# Minibinder variants against a Bdellovibrionota methylesterase

A phenylalanine sat at the centre of this site on the target, protein-glutamate methylesterase/protein-glutamine glutaminase from Bdellovibrionota. All structures and outcomes here were predictions, with no measured affinity behind them.

Target sequence: MREEAAPKRKTRVLVVDDSKTIRQLLTRILTADPELEVIGTADCPSQAEKMIRELRPDVITLDIHMPEMDGVSFLQKYIGEFPIPTVMISSISMEESTQVLQALEIGAVDYIQKPSFEKLDRMAPLIAEMVRTAATVKVRRSAGTKVSHARIQSSAQLNQSVLVAVGASTGGTEALRLFLSKLPPGIPPIVIVQHIPPVFSKAFANRLASTCPFEVKEAEDGDLIRPDRVLIAPGGLQMAVQKGSRVRIWDGDPVNRHKPSVDVLFKSVAEIAGSKSIGIIMTGMGRDGAAGLLEMKQSGSRTIAQDEASSVVFGMPKEAIRLGAAQEVMPLDRIPEKLLSWLEQGRRVQSQG

Starting 84-residue minibinder: SEEEIAEEVIENLEYNFYHIGEGGYAEIFDNVTPEQKEIIRKRLSRELLEIILDVFEVYEKDGNPDYLEDVEAAVRLLKALLAN

Computed backbone of the complex, before any changes:
């Protein structure tokens, strides 16, 4: 007879928010989860900093707007010394969208949109699950350090008739930024689903566009799939590829609890592009995209999953690997080189046009 | 319509809950008709109303007195919504 394992220790949560109602609400939500324990609440950065030092929480929920300094500045201050997983709490306004994206670049694990009253019952267990998952993330001690990556130079003409489809969730905004930052001009069309709410998807696309030598935009219904263009699915809507080299955008039902869903995109690519496509699944919580990546592989697509070591959350790529959907498994920083090697059209011996 | 007004009350409750200190909600909360209350009860479950009330009651007891007028009106409305 094997003995049952010892009871799992509760994850120790610090809630940081200047709103008393939000501190109480989050405490109720998180305490309802048997794996979580709220060990403190802080109403300002100075109180939070003291509690971080004294209590050493496993995970922090951190609001954007606070007295003394905003939550992003506070995150920047502590995360290098105390690399504690942090989930940002946001009203998800247009004003906050840039700050949330900055926090993710600094090293925050993810963010939570404050739910409307009508959604609170449905969102409460999802909030608890996100905090619980974030607590398992290993924050690098170099978090907040500026990183500069050289863009890959390619002397070969890239195959622009291949459709590249990419899916990501938790940790995905930074993963996609790094991935795209390495690609040269002349790329084939790329279509992306990042799990992202409506108010953030345009800001995310614009932030990527400012640093890329190719077009990056939030997709609109009927947008052309073409070389040197990256289309990012709008939050709150589904995106699929369709005949005529265009995307379809519609207000459908969630798939795998997501809208946009990676599976919706990947299954459409498998159907429309088949072997003339490449599928890439990156860091993210849950399993969305794993089944769709398998369908792409079965249709003749080449497929990549991000490895565990480079993933913020090794959920979506883990499930894809488990299903046998990934032909290649590699660190994030190797994915651009592998992609380009598949896109090169023969060895160039000399430039004799 | 009564549905449009009830929806506006829900939206103002929600806004006041998230942005305590902005003021101006007490009259809205104190002037909700019985018909509007019935519409609100259909849209917000009893369990949800109890959670919202409990949070507002903590603020009412321990919160900043400068912002209590709207919170007290919200508590009155929420108690009325939960009354059988």
């Amino acid at each position: 007879m094997r003995e049952e394992a010892a009871p799992k220790r509760k994850t120790r949560v610090l809630v940081v928010d200047d709103s008393k109602t939000i501190r109480q609400l989050l405490t109720r939500i998180l305490t309802a989860d048997p794996e979580l324990e709220v060990i403190g609440t802080a109403d300002c950065p100075s109180q939070a900093e003291k509690m971080i030092r004294e209590l050493r929480p496993d995970v922090i929920t951190l609001d954007i707007h606070m007295p003394e300094m905003d939550g992003v500045s506070f995150l920047q201050k502590y995360i290098g010394e105390f690399p504690i997983p942090t989930v940002m709490i946001s009203s998800i306004s247009m004003e906050e969208s840039t700050q949330v994206l900055q926090a993710l670049e600094i090293g925050a694990v993810d963010y939570i949109q404050k739910p409307s009253f009508e959604k609170l019952d449905r969102m409460a267990p999802l909030i608890a699950e996100m905090v619980r998952t974030a607590a398992t993330v290993k924050v690098r001690r170099s978090a907040g350090t500026k990183v500069s990556h050289a863009r890959i130079q390619s002397s070969a003409q890239l195959n622009q008739s291949v459709l590249v489809a990419v899916g990501a969730s938790t940790g995905g905004t930074e993963a996609l930024r790094l991935f795209l930052s390495k690609l040269p001009p002349g790329i084939p069309p790329i279509v992306i689903v990042q799990h992202i709410p409506p108010v953030f998807s345009k800001a995310f696309a614009n932030r990527l566009a400012s640093t890329c030598p190719f077009e990056v935009k939030e997709a609109e219904d009927g947008d052309l799939i073409r070389p040197d263009r990256v289309l990012i699915a709008p939050g709150g809507l589904q995106m699929a590829v369709q005949k005529g080299s265009r995307v379809r955008i519609w207000d459908g039902d969630p798939v795998n609890r997501h809208k946009p869903s990676v599976d919706v995109l990947f299954k459409s690519v498998a159907e429309i592009a088949g072997s003339k496509s490449i599928g890439i699944i990156m860091t993210g919580m849950g399993r969305d995209g794993a089944a769709g990546l398998l369908e792409m592989k079965q249709s003749g697509s080449r497929t990549i999953a991000q490895d565990e070591a480079s993933s913020v959350v090794f959920g979506m790529p883990k499930e894809a690997i488990r299903l046998g959907a990934a032909q290649e498994v590699m660190p994030l920083d190797r994915i651009p080189e592998k992609l380009l090697s598949w896109l090169e059209q023969g060895r160039r011996v000399q430039s004799q046009g | 319509s009564e549905e449009e007004i009830a929806e506006e009350v829900i939206e103002n409750l929600e806004y006041n809950f998230y942005h305590i200190g902005e003021g101006g909600y007490a009259e809205i909360f104190d002037n909700v008709t019985p018909e509007q209350k019935e519409i609100i009860r259909k849209r917000l479950s009893r369990e949800l109303l109890e959670i919202i009330l409990d949070v507002f009651e903590v603020y009412e007891k321990d919160g900043n007195p400068d912002y209590l007028e709207d919170v007290e009106a919200a508590v009155r409305l929420l108690k009325a919504l939960l009354a059988n």

Binder helices 1 and 4 surrounded that residue, target Phe117, and also contacted the target helix bearing Lys20 to Arg28. Each variant was made from, and compared with, the parent, meaning the best binder so far.

1. The first variant combined p.Ile20Leu, p.Arg43Glu and p.Asp62Ser. Binder Ile20 had touched target Thr21, Arg43 had formed a salt bridge with target Glu118, and Asp62 had grazed target Lys20. The modelled interface deteriorated. No reliable pose emerged; repulsion between the new glutamate and Glu118 was one possible cause.

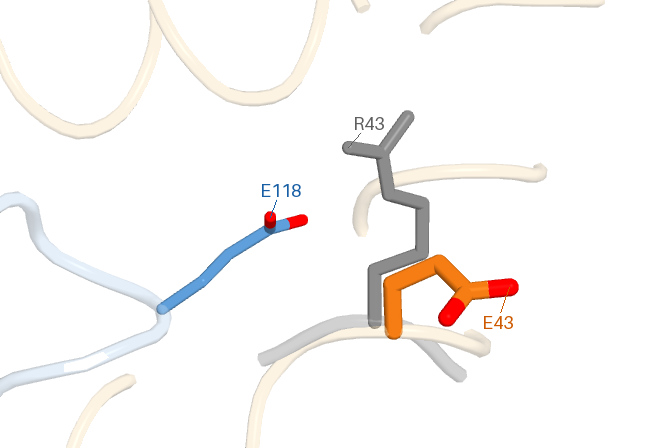
p.Arg43Glu near target Glu118, overlaid on the parent's pose, with the old side chain gray, the new one orange and the target blue. Here and below, any dashes link polar atoms that lie close in one sampled model; some don't hold up in repeat predictions, and the text doesn't count them.

2. Two tyrosines, p.Glu14Tyr and p.Ile52Tyr, replaced residues resting against target Phe117. Binder Glu14 had also hydrogen-bonded to its backbone and touched target Ser116. The result was a predicted loss. The binder could not be placed with confidence, perhaps because the rings crowded Phe117.

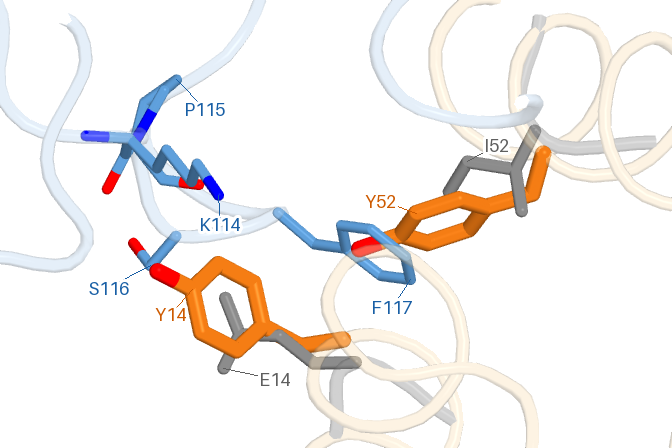
p.Glu14Tyr and p.Ile52Tyr on the parent's pose, beside target Lys114 to Phe117.

3. The mutations p.Leu13Phe, p.Phe17Ile and p.Arg43Ile came together. In binder helix 1, Leu13 and Phe17 had contacted target Phe117, with Phe17 also reaching target Thr21 and Leu25; binder Arg43 had paired with target Glu118. Deterioration of the modelled interface followed. The pose was uncertain, but shape may have mattered here as well as hydrophobicity.

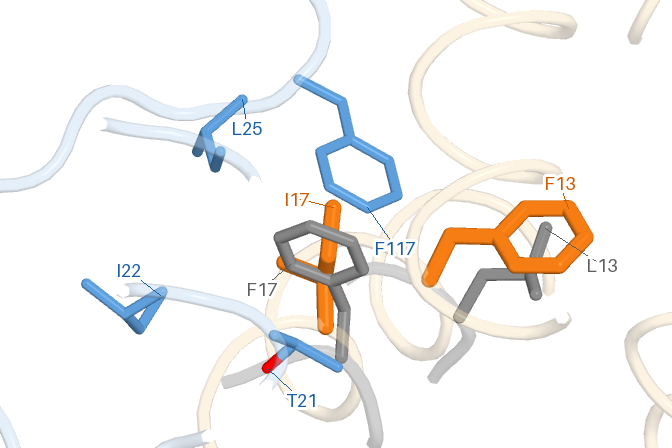
p.Phe17Ile and p.Leu13Phe on the parent's pose, with target Thr21, Ile22, Leu25 and Phe117.

4. In binder helix 4, p.Val58Ala and p.Tyr59Leu shrank the residues lying against target Gln24 and Lys20, respectively. The predicted gain was large, and this variant became the parent. Both contacts survived, binder Glu47 and Leu48 settled against target Asp121, and Leu48 reached target Glu118, although binder Glu14 left target Ser116. Less bulk may have let the helix seat better, but neither mutation was tested alone.

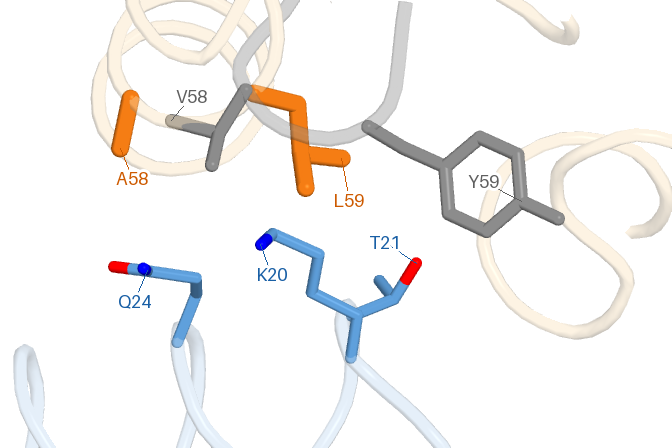
p.Tyr59Leu and p.Val58Ala with target Lys20, Thr21 and Gln24.

5. Next came p.Phe17Asp and p.Glu47Lys. Binder Phe17 had covered target Thr21, Leu25, Phe117 and Leu120, while Glu47 had lain against the like-charged target Asp121. The modelled interface deteriorated sharply, leaving no dependable pose. Putting a carboxylate into a hydrophobic patch probably outweighed any attraction the lysine offered.

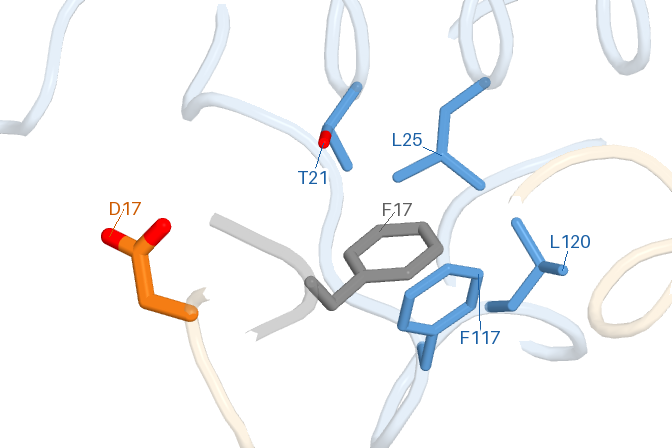
p.Phe17Asp with target Thr21, Leu25, Phe117 and Leu120.

6. With p.Leu13Ala and p.Arg43Ile, the binder changed a contact with target Phe117 and its salt bridge to target Glu118. A predicted loss resulted. Binder Ala13 scarcely reached Phe117, and Ile43 touched Glu118 without pairing charges. Thinner packing around the phenylalanine was a plausible cause, despite some new contacts elsewhere.

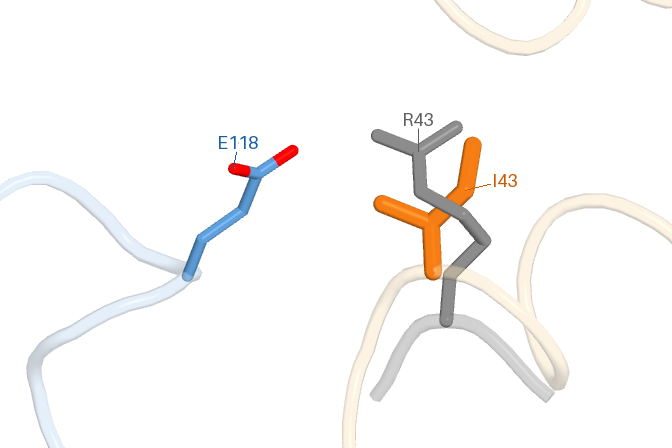
p.Arg43Ile beside target Glu118.

7. This variant carried p.Ile20Asn, p.Ser45Gln and p.Leu48His. In the binder's loops, Ile20 had brushed target Thr21 and Ser45 had hydrogen-bonded to target Asp121; binder Leu48 had contacted target Phe117, Glu118, Leu120 and Asp121. The predicted loss was large. Asn20 hydrogen-bonded to target Ser19 and the adjoining backbone, but Gln45 merely touched Asp121. His48 bonded to the Asp121 backbone and lost Phe117 and Glu118. The new bonds may not have repaid the cost of stripping water from polar groups.

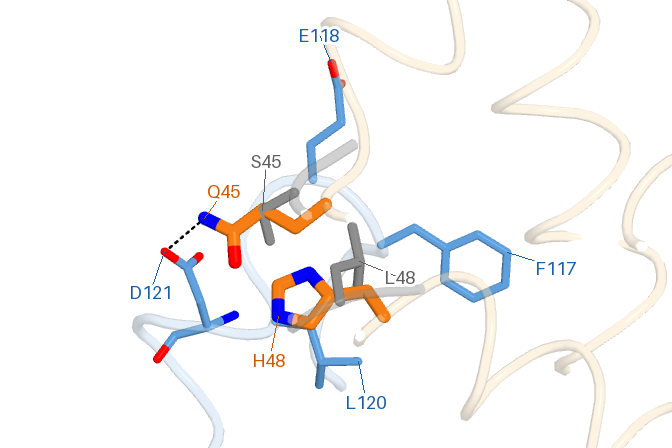
p.Leu48His and p.Ser45Gln with target Phe117, Glu118, Leu120 and Asp121.

8. The pair p.Glu14Leu and p.Leu48Glu replaced the glutamate bonded to the target Phe117 backbone and the leucine touching target Phe117, Glu118, Leu120 and Asp121. The modelled interface deteriorated badly. No trustworthy placement was found. An acid beside two target acids probably caused repulsion, and leucine's side chain could not supply the hydrogen bond.

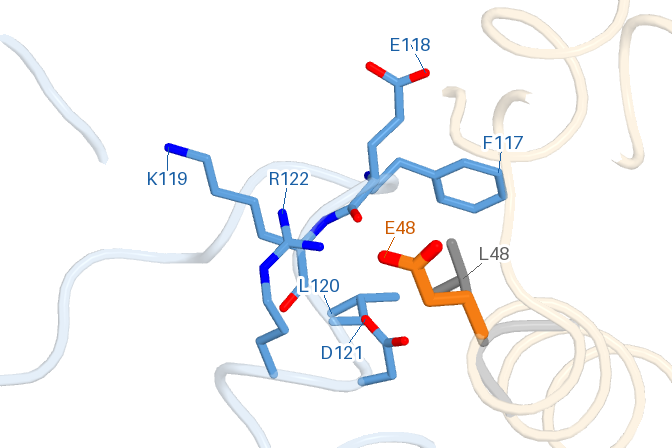
p.Leu48Glu on the parent's pose, with target Phe117 to Arg122.

9. The mutations p.Glu11Arg, in binder helix 1, and p.Ile28Pro, in helix 2, altered residues with no persistent target contact. They gave a predicted loss. Neither new residue engaged the target, so contacts did not explain it; proline may have disturbed its helix.

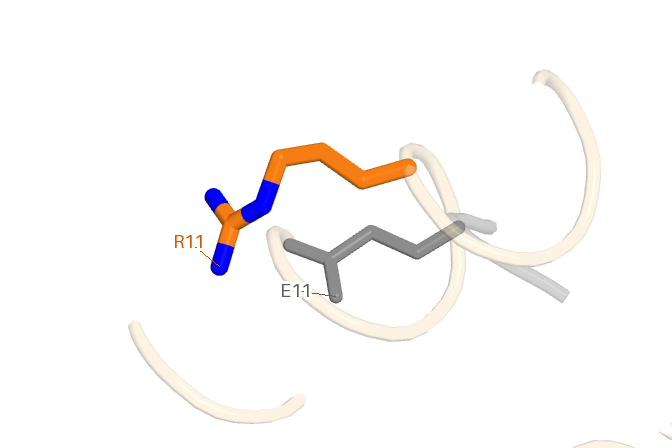
p.Glu11Arg, with no target residue near enough to draw.

10. Here p.Ile20Pro joined p.Glu47Phe and p.Leu48Ala. Binder Ile20 had skimmed target Thr21, Glu47 had faced target Asp121, and Leu48 had spanned target Phe117, Glu118, Leu120 and Asp121. The modelled interface improved, making this the new parent. Pro20 remained marginal, Phe47 lay against Asp121 and target Ala124, and Ala48 kept only Leu120. Binder Tyr18 picked up target Leu25 and Lys114, and Glu14 regained target Ser116. Trading charge repulsion for aromatic packing plausibly helped, though no mutation was isolated.

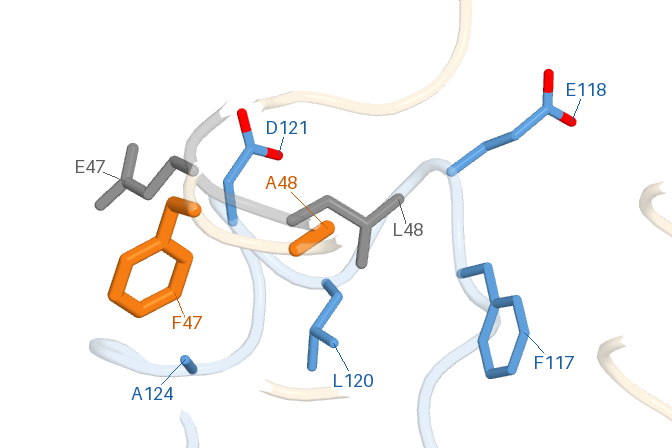
p.Leu48Ala and p.Glu47Phe with target Phe117, Glu118, Leu120, Asp121 and Ala124.

11. The next variant paired p.Glu14Met with p.Ile51Trp. Binder Glu14 had touched target Ser116 and Phe117, bonding to the latter's backbone, and Ile51 had met target Arg28 and Leu120. A large predicted loss followed. Met14 kept the packing without the hydrogen bond. Trp51 retained Arg28 but exchanged Leu120 for target Ile29, Ala32 and Ala124, while binder Ile52 also lost Leu120. The missing bond, the indole's bulk or both may have been responsible.

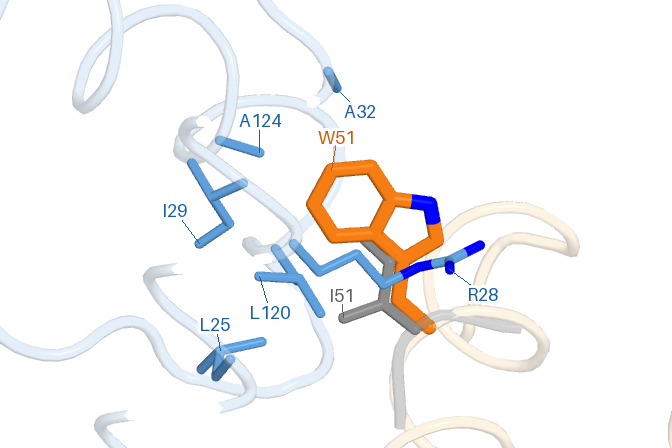
p.Ile51Trp with target Leu25, Arg28, Ile29, Ala32, Leu120 and Ala124.

12. In binder helix 3, p.Pro34Glu changed a position outside the interface, and p.Arg43Tyr replaced the partner of target Glu118. The modelled interface held roughly level. Tyr43 only grazed Glu118, and binder Ser45 lost its packing against target Asp121. The salt bridge appeared dispensable.

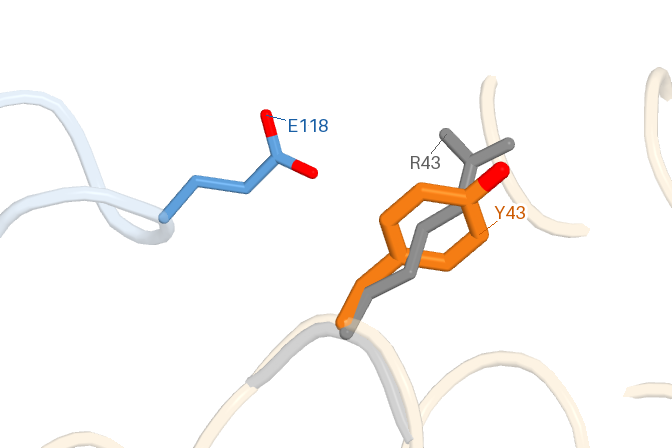
p.Arg43Tyr beside target Glu118.

13. Both p.Glu2Asp and p.Arg43Lys conserved charge. Of the old residues, only Arg43 had steadily engaged the target, at Glu118. There was no clear predicted gain or loss. Asp2 stayed off the interface and Lys43 hardly reached Glu118, again suggesting that this pairing added little.

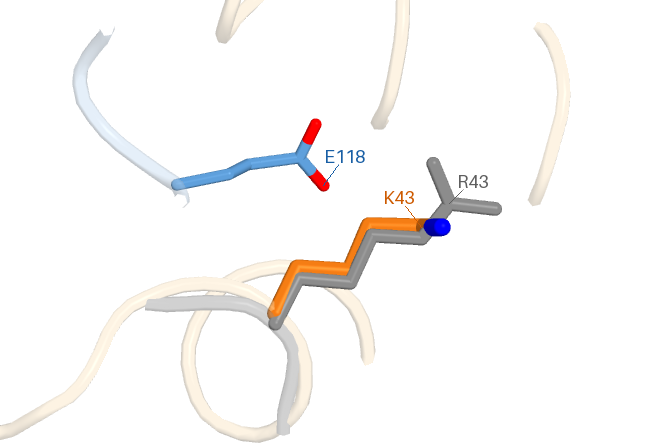
p.Arg43Lys beside target Glu118.

14. The mutation p.Glu11Arg returned, with p.Lys79Arg in binder helix 5, both at positions lacking regular target contact. The prediction was essentially unchanged. Neither arginine found a target partner, and tolerance of Arg11 pointed to the proline as the likelier problem in variant 9.

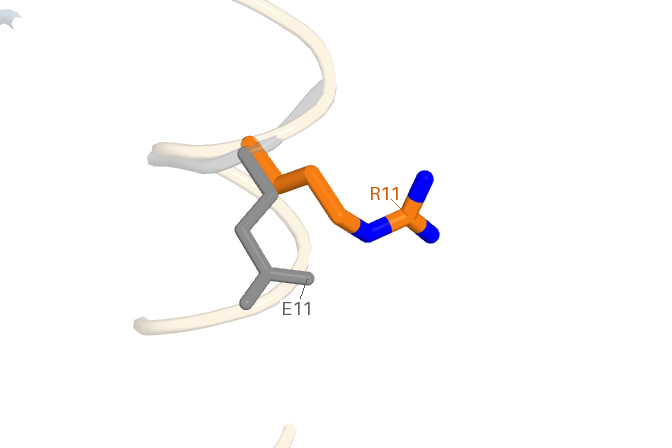
p.Glu11Arg, with no target residue within drawing range.

15. The mutations p.Tyr15His, p.Lys79Arg and p.Asn84Gln fell in binder helix 1, helix 5 and the C-terminus, on residues without stable target contacts. The modelled interface fared about the same, probably because the replacements also stayed clear of the target.

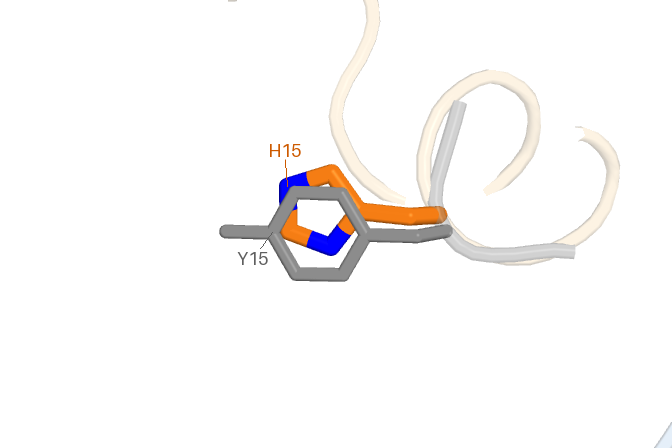
p.Tyr15His, with no target residue close enough to show.

Variant 10 was the best overall, carrying p.Ile20Pro, p.Glu47Phe, p.Leu48Ala, p.Val58Ala and p.Tyr59Leu. Its interface was confidently modelled and represented a large predicted gain over the start.

Final sequence: SEEEIAEEVIENLEYNFYHPGEGGYAEIFDNVTPEQKEIIRKRLSRFALEIILDVFEALEKDGNPDYLEDVEAAVRLLKALLAN

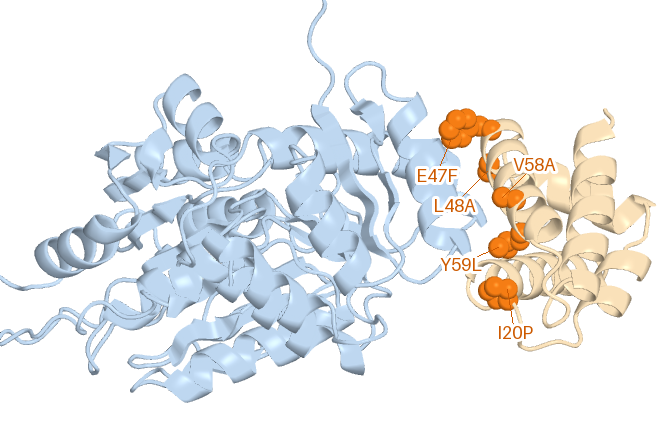
The final complex, with the target pale blue, the binder pale orange and side chains differing from the start as orange spheres.

The predictions favored enclosing target Phe117 with hydrophobic binder residues Leu13, Phe17, Leu44 and Ile52. Binder Glu14 and Tyr18 added hydrogen bonds to the target backbone at Phe117 and Pro115. Along binder helix 4, aliphatic Ile51 and Val55 covered target Leu120 and Leu25, while Asp54 and Asp62 paired with target Arg28 and Lys20. The favored combinations put alanine and leucine at binder positions 58 and 59, and an aromatic at 47 beside a small nonpolar residue at 48, with proline at 20. Position 43 tolerated tyrosine or lysine.

The predictions argued against variants with acids at binder positions 17, 43 or 48, histidine at 48, large aromatics at 51 or 52, proline in helix 2, or replacements for Leu13, Glu14 or Phe17. Because every variant combined mutations, these preferences for single positions remained inferences.